# Fitting a minibinder to a MaoC-like domain

An exposed strand edge poses a double chemical problem: its backbone needs hydrogen-bond partners, while the nonpolar side chains beside it need cover from water. This site on a bacterial MaoC-like domain-containing protein presents such an edge next to a helical surface, with charged residues around the rim. All structures here are modeled, so every effect on binding is a prediction rather than a measurement.

Target sequence: MQAQLKPSSKHVDFDTIMKYAAVTNDYNPIHVDKEFAARSPMGGIIAHGTMSVALIWQALRNTLGLEALNRVHLEIRFVQPVRIDDDVTGGGELRAASSPPVYDVWVRNAKGQTVIAGTAMVKAEGKAV

Starting binder, 63 residues: MKVKEIKAPFTVYDINDNKIEPEDLFSNPKDGVYEIRLSKDGDAFILYDKNDKPIKVIPFDLI

This is the structural model for those sequences.
Amino acid sequence: MQAQLKPSSKHVDFDTIMKYAAVTNDYNPIHVDKEFAARSPMGGIIAHGTMSVALIWQALRNTLGLEALNRVHLEIRFVQPVRIDDDVTGGGELRAASSPPVYDVWVRNAKGQTVIAGTAMVKAEGKAV
Amino acid sequence: MKVKEIKAPFTVYDINDNKIEPEDLFSNPKDGVYEIRLSKDGDAFILYDKNDKPIKVIPFDLI
Repeated sequence: MQAQLKPSSKHVDFDTIMKYAAVTNDYNPIHVDKEFAARSPMGGIIAHGTMSVALIWQALRNTLGLEALNRVHLEIRFVQPVRIDDDVTGGGELRAASSPPVYDVWVRNAKGQTVIAGTAMVKAEGKAV
Repeated sequence: MKVKEIKAPFTVYDINDNKIEPEDLFSNPKDGVYEIRLSKDGDAFILYDKNDKPIKVIPFDLI
């Protein structure tokens, strides 16, 4: 097993957020209304959380290949939001001596702050459970 | 054309360790999301209702 996941990154701007709102049909004002978001506890627009979840799947695919994704059990937690004009990177690291293999996975912003934290357990091919 | 999908179970929690169900993770309750899968190429979410019917495709990479 490769020790580090090959990362996947995305630049998140307001145009990207508006396109994602259209595709998901998720127009929650925290994502699309700058005035509303500025007055909210968030203090500004935040991206949809599933946009960041996709980066973890992309890192897993980049590293383990397409077939292995059927053997992944992903368990993750949102830690903090992604803001406009940020760069986010999904990655992970193989937990030493794990059996079955477990990656500690994350999404981090440009400041190195954690957006998502979790684990990806990878079942061995051909093993019955 | 038949599309082969990746069944990719994942569990999401908020900051307080409360599980977020699929219908809450994609915040349009009228869509009736019950299950989330990946596309056959592992490059999109495919949202399914409780009757195993696809409702929506969400590509990972938007233009």

The binder's first strand pairs with the target's Leu74, Ile76 and Phe78. Each variant is made from the running best and compared with it.

## 1. Phe10, Ile15 and Leu38

The binder receives valine in place of Phe10, lysine in place of Ile15 and methionine in place of Leu38. Phe10 and Leu38 lie against target Trp57, with Phe10 also reaching Leu74; Ile15 touches target Val79 and bonds through its backbone to Phe78.

The variant ranks far worse and cannot be placed reliably. Valine may leave a hollow, but the three effects are inseparable.

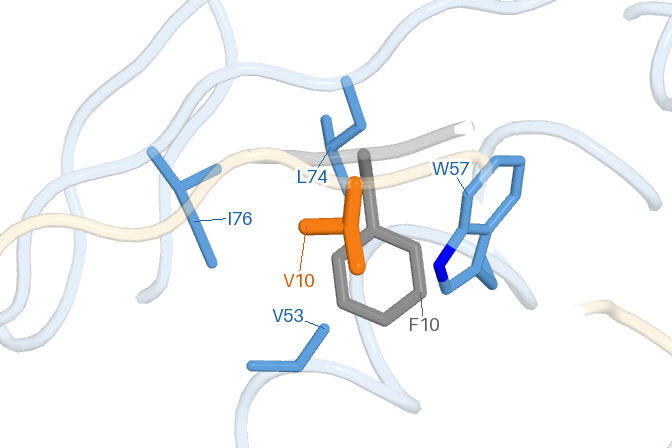
Valine in place of Phe10 near target Val53, Trp57, Leu74 and Ile76, with the old side chain gray, the new one orange and target residues blue. Only one of the repeated predictions is pictured each time, with dashes for its possible hydrogen bonds; a bond that most other predictions lack is treated as absent in the text.

## 2. Ser27

The mutation is arginine in place of Ser27, a binder loop residue hydrogen-bonded to target Asp26.

Predicted binding is essentially unchanged. Arginine only grazes target Asn25, Asp26 and Asn28, forming no salt bridge despite the nearby acid. The starting design stays.

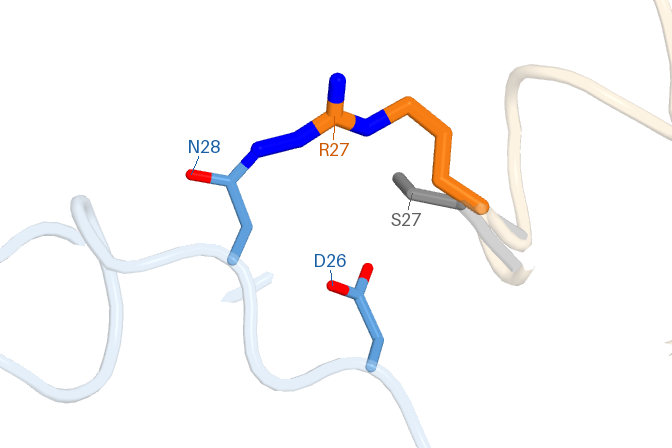
Arginine in place of Ser27, beside target Asp26 and Asn28.

## 3. Ser27

This variant has proline in place of Ser27, again replacing the hydrogen-bond partner of target Asp26.

It ranks better and becomes the running best. Proline rests against that aspartate, and its ring may usefully stiffen the loop.

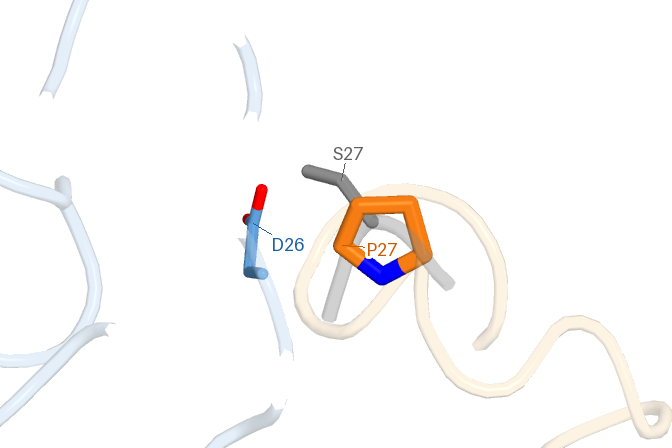
Proline in place of Ser27, beside target Asp26.

## 4. Ile15 and Leu38

The binder takes aspartate in place of Ile15, near target Phe78 and Val79, and tryptophan in place of Leu38, against target Trp57.

Predicted affinity falls sharply. Aspartate keeps the backbone bond to Phe78 but loses Val79. Tryptophan touches target Trp57 and Leu74, while binder Phe10 loses Trp57, suggesting crowding. Either mutation could be responsible.

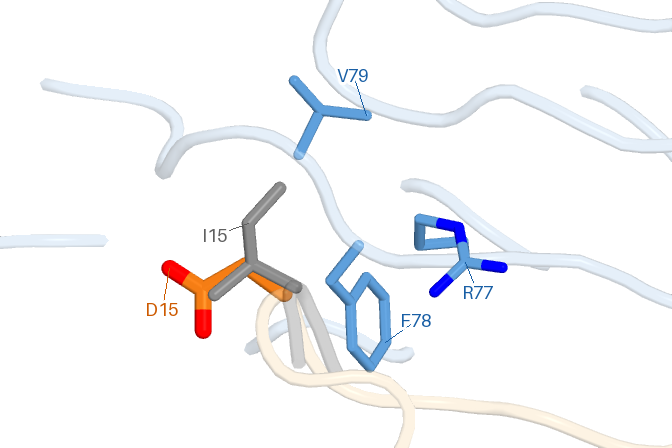
Aspartate in place of Ile15, near target Arg77, Phe78 and Val79.

## 5. Val12 and Phe26

The mutations are lysine in place of Val12, a strand residue touching target Ile76 and Phe78, and leucine in place of Phe26, which meets target Thr24 and Thr50.

This pair ranks far worse. Lysine retains only Phe78, leucine finds no lasting partner, and the binder shifts, losing Pro9's backbone bond to target Leu74. A charge on the nonpolar face and a smaller loop residue are both plausible causes.

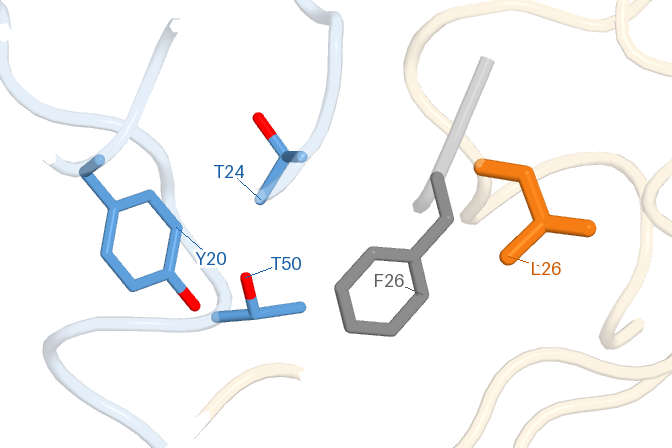
Leucine in place of Phe26, near target Tyr20, Thr24 and Thr50.

## 6. Ile6 and Phe10

Here the binder has lysine in place of Ile6, which contacts target Leu69 and Asn70, and tyrosine in place of Phe10, next to target Trp57 and Leu74.

Predicted binding is reduced. Tyrosine preserves those ring contacts, whereas lysine makes no persistent contact. Lost nonpolar cover may be the cost, although tyrosine's hydroxyl could contribute.

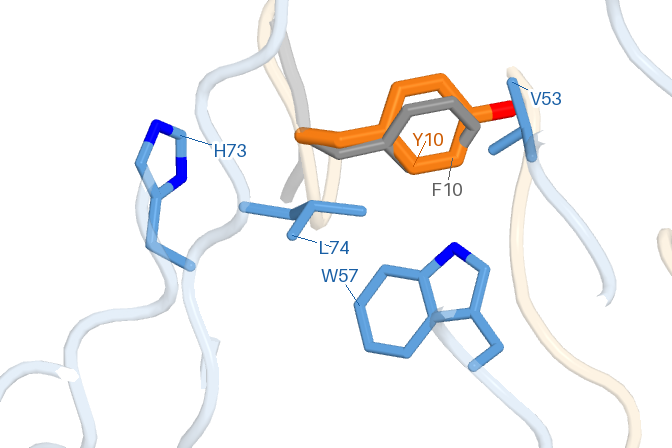
Tyrosine in place of Phe10, among target Val53, Trp57, His73 and Leu74.

## 7. Lys40

Glutamate in place of Lys40 reverses a binder loop charge that just brushes target Leu66.

The variant ranks about the same and is not kept. Glutamate remains equally peripheral.

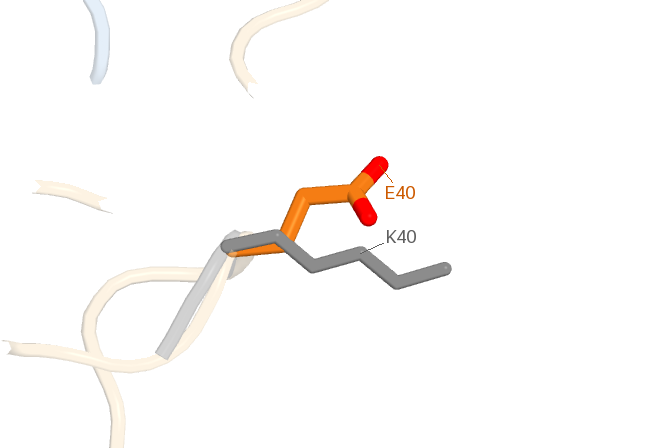
Glutamate in place of Lys40, with no target residue close enough to draw.

## 8. Asp14, Phe26 and Gly42

The binder's loops receive tyrosine in place of Asp14, glutamine in place of Phe26 and aspartate in place of Gly42. On the target, Phe26 lies against Thr24 and Thr50, Asp14 skims Arg77 and Phe78, and Gly42 skims Arg61, Leu66 and Leu69.

Predicted binding is greatly reduced, and no dependable arrangement emerges. Losing the aromatic ring or glycine's backbone freedom could matter; neither is isolated.

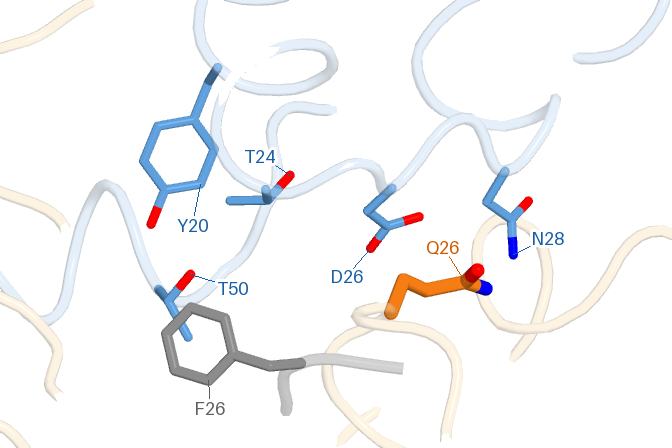
Glutamine in place of Phe26, with the variant overlaid on the earlier pose near target Tyr20, Thr24 and Thr50.

## 9. Thr11

This variant puts tyrosine in place of Thr11, whose backbone pairs with target Leu74 and Ile76.

Predicted affinity holds level, so threonine stays. The pairing survives and the ring adds contact with target His73 and Glu75, showing that extra contact need not improve a design.

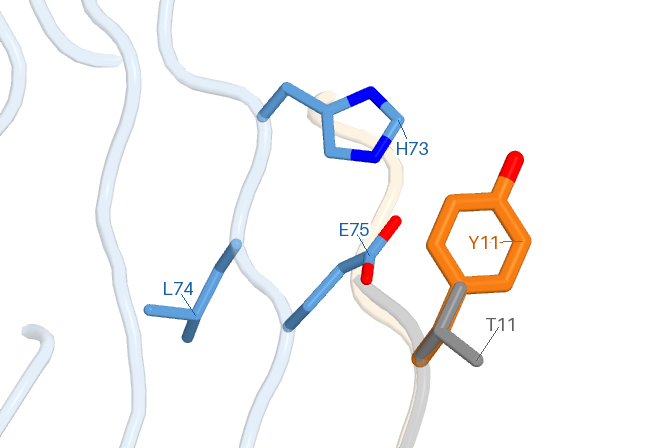
Tyrosine in place of Thr11, beside target His73, Leu74 and Glu75.

## 10. Tyr13 and Leu62

The binder takes alanine in place of Tyr13, whose ring lies along target Glu75 and Arg77, and arginine in place of Leu62, which touches target Lys19 and Tyr20.

Predicted binding is about unchanged, and neither is kept. Alanine preserves the backbone bonds to target Ile76 and Phe78. Arginine disengages, but binder Ile63 now meets target Lys19, Tyr20 and Val23, perhaps compensating.

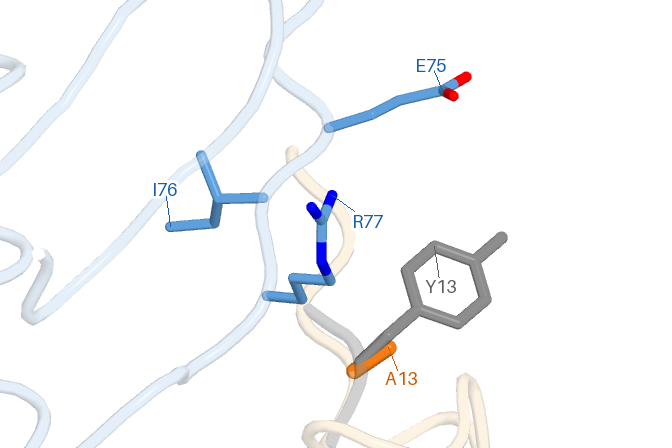
Alanine in place of Tyr13, beside target Glu75, Ile76 and Arg77.

## 11. Thr11 and Asp61

The mutations are isoleucine in place of Thr11, paired with target Leu74 and Ile76, and glutamine in place of Asp61, which has no stable target partner in the running best.

Predicted binding is improved, and both carry forward. Isoleucine keeps the pairing and touches target Glu75; glutamine remains unengaged. Isoleucine's preference for strands may help, as might removing the aspartate's charge.

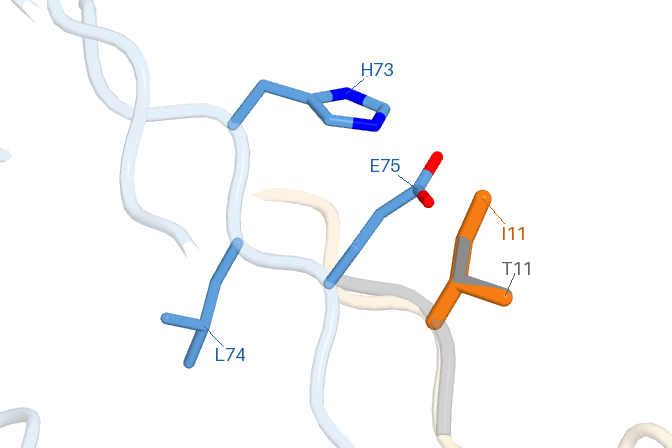
Isoleucine in place of Thr11, beside target His73, Leu74 and Glu75.

## 12. Lys40

Glutamate in place of Lys40, still at the fringe of target Leu66, is now tried on the updated binder.

It ranks worse. Glutamate again only brushes Leu66, so the contacts do not explain the difference from variant 7.

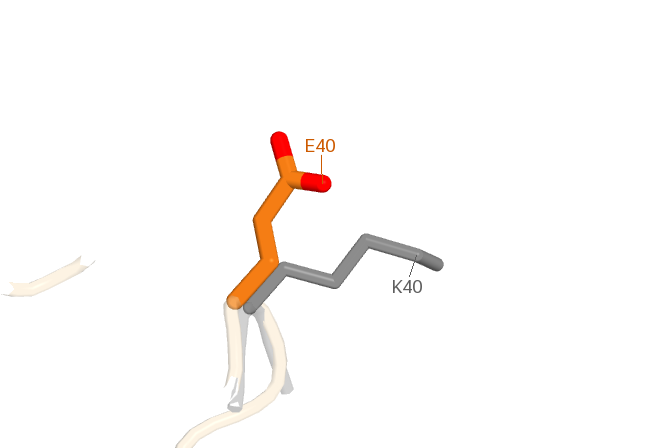
Glutamate in place of Lys40, with no target residue within drawing range.

## 13. Pro9 and Asp14

The binder has valine in place of Pro9 and serine in place of Asp14. Pro9 bonds through its backbone to target Leu74 and touches Val129; Asp14 grazes target Arg77 and Phe78.

Predicted affinity falls steeply, leaving the binder's position uncertain. These residues flank the pairing strand, and either might help shape it.

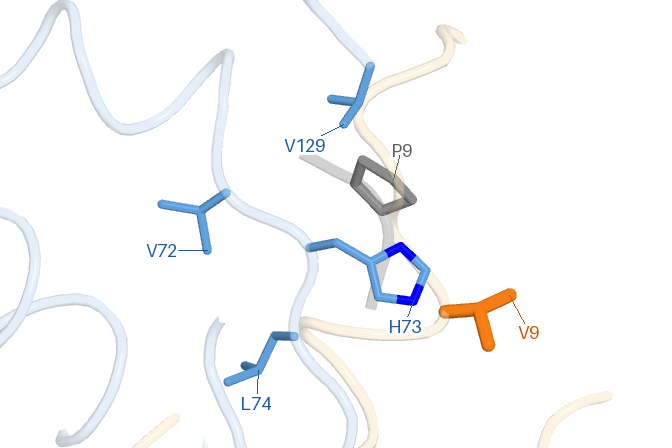
Valine in place of Pro9, with the variant overlaid on the earlier pose near target Val72, His73, Leu74 and Val129.

## 14. Phe10, Ile15 and Ile20

This variant combines methionine in place of Phe10, phenylalanine in place of Ile15 and leucine in place of Ile20. Phe10 touches target Val53, Trp57 and Leu74. Ile15 makes a backbone bond to target Phe78, which Ile20 also contacts.

Predicted affinity rises, and all three enter the running best. Methionine and leucine preserve their predecessors' contacts. Phenylalanine gives up the backbone bond but spreads over target Phe78, Val79, Gln80 and Pro81. That broader cover is a plausible benefit, though it is not tested alone.

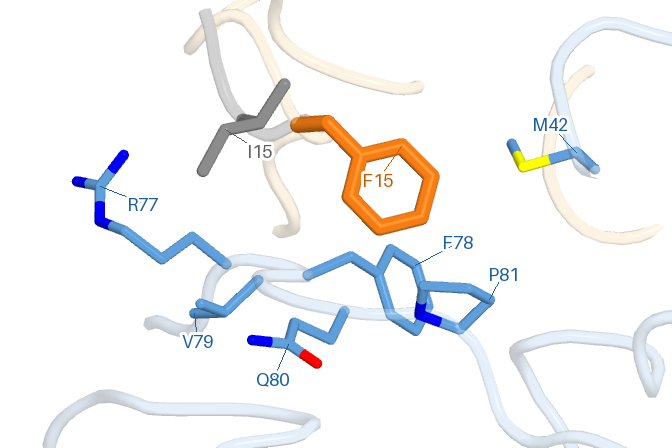
Phenylalanine in place of Ile15, near target Phe78, Val79, Gln80 and Pro81.

## 15. Tyr13 and Gly42

The binder receives asparagine in place of Tyr13, alongside target Glu75 and Arg77, and aspartate in place of Gly42, loosely adjoining target Gln58, Arg61, Leu66 and Leu69.

The result ranks far worse. Asparagine keeps the strand pairing but loses Glu75. Binder Asp43 gains a salt bridge to target Arg61, while binder Asp41 loses its backbone bond there. Since alanine at 13 is tolerated in variant 10, distortion of the glycine loop is the likelier, unproven cause.

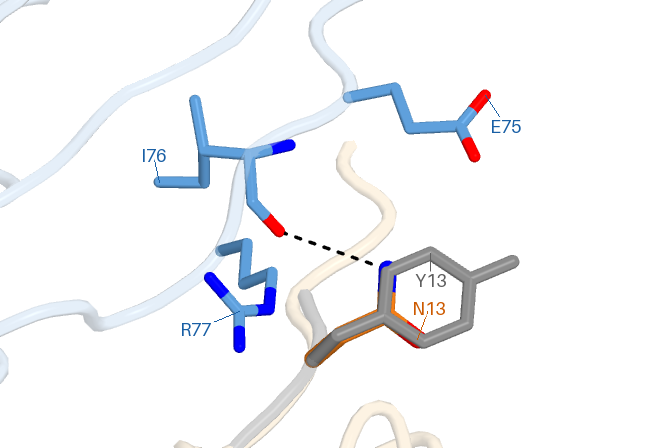
Asparagine in place of Tyr13, beside target Glu75, Ile76 and Arg77.

## 16. Leu25

The single mutation is serine in place of Leu25, a binder loop residue touching target Thr50 and Phe78.

Predicted binding is reduced. Serine loses Phe78 and scarcely reaches Thr50, probably being too short and polar to cover this patch.

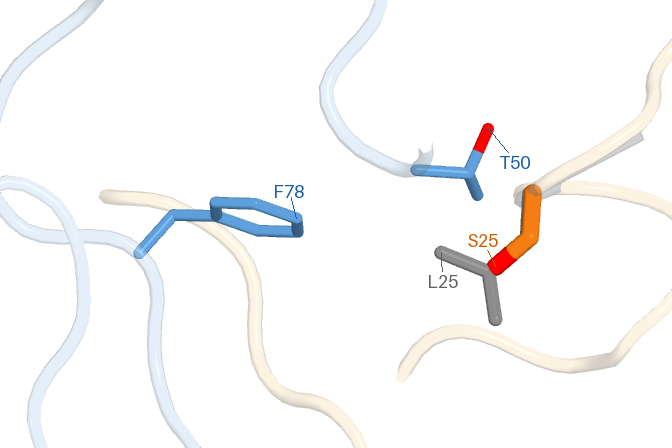
Serine in place of Leu25, near target Thr50 and Phe78.

## 17. Met10 and Tyr13

The binder's strand takes lysine in place of Met10, among target Val53, Trp57 and Leu74, and aspartate in place of Tyr13, beside target Glu75 and Arg77.

This variant ranks far worse, with no trustworthy placement. Burying lysine would be costly, and aspartate could repel Glu75 or weaken the strand.

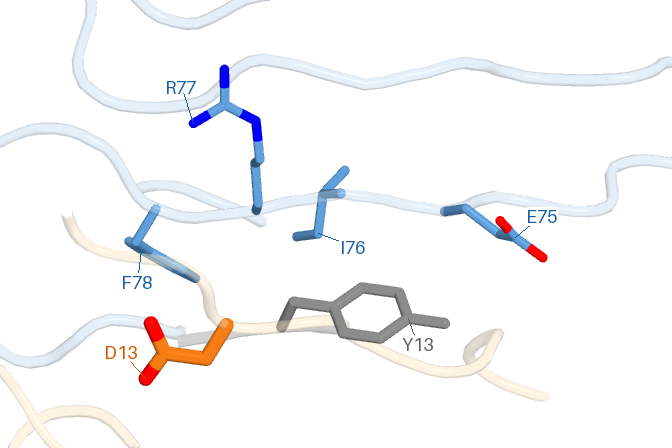
Aspartate in place of Tyr13, near target Glu75, Ile76, Arg77 and Phe78.

## 18. Asn28

The binder has serine in place of Asn28, which touches target Asn25 and hydrogen-bonds to its backbone.

Predicted binding is effectively unchanged, and asparagine stays. Serine holds no regular contact, suggesting that this bond contributes little.

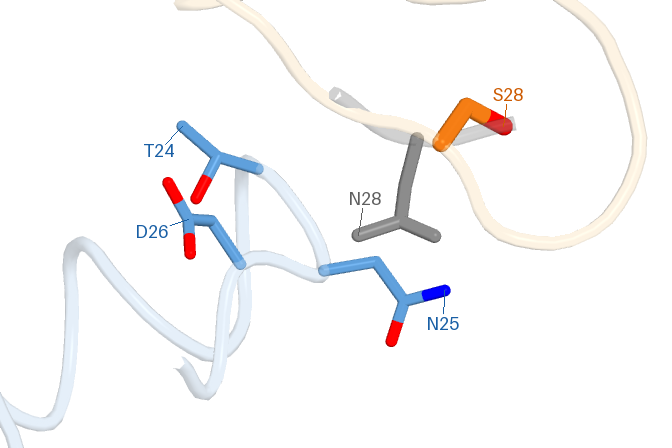
Serine in place of Asn28, near target Thr24, Asn25 and Asp26.

## What this target wants

The overall best is variant 14, which ranks far better than the start and has a confidently predicted interface. It carries Met10, Ile11, Phe15, Leu20, Pro27 and Gln61.

Final binder: MKVKEIKAPMIVYDFNDNKLEPEDLFPNPKDGVYEIRLSKDGDAFILYDKNDKPIKVIPFQLI

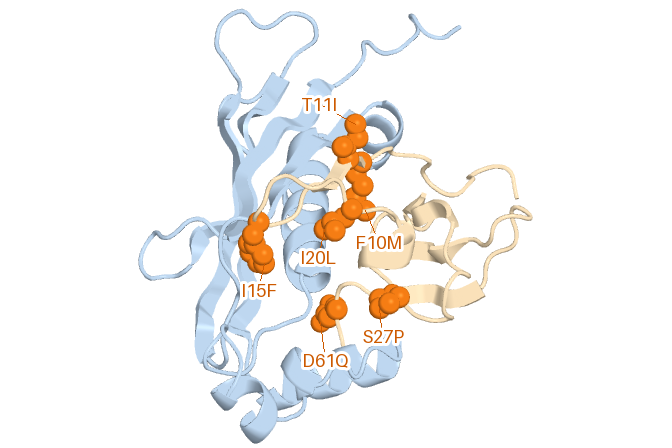
The final complex, with the target pale blue, the binder pale orange and side chains that differ from the start as orange spheres.

The predictions favor backbone pairing from binder positions 9, 11 and 13 to target Leu74, Ile76 and Phe78, supported by nonpolar side chains. Binder Met10, Leu38 and Phe45 cover target Trp57, while Val12, Phe15, Leu20 and Leu25 gather around target Phe78. Binder Ile6, Phe26, Ile58 and Phe60 extend the cover along the helices, although the last two and Phe45 are untested.

Single mutations support proline at binder position 27 and leucine over serine at 25. Isoleucine at 11 and an aromatic ring at 15 are favored only in combinations. The side chains at 13, 28 and 62 appear more negotiable.

The predictions argue against glutamate at 40 in the later binder. With less certainty, because the mutations come in groups, they discourage charges at 6, 10, 12 and 15, crowding at 38, and replacing Pro9, Asp14, Phe26 or Gly42.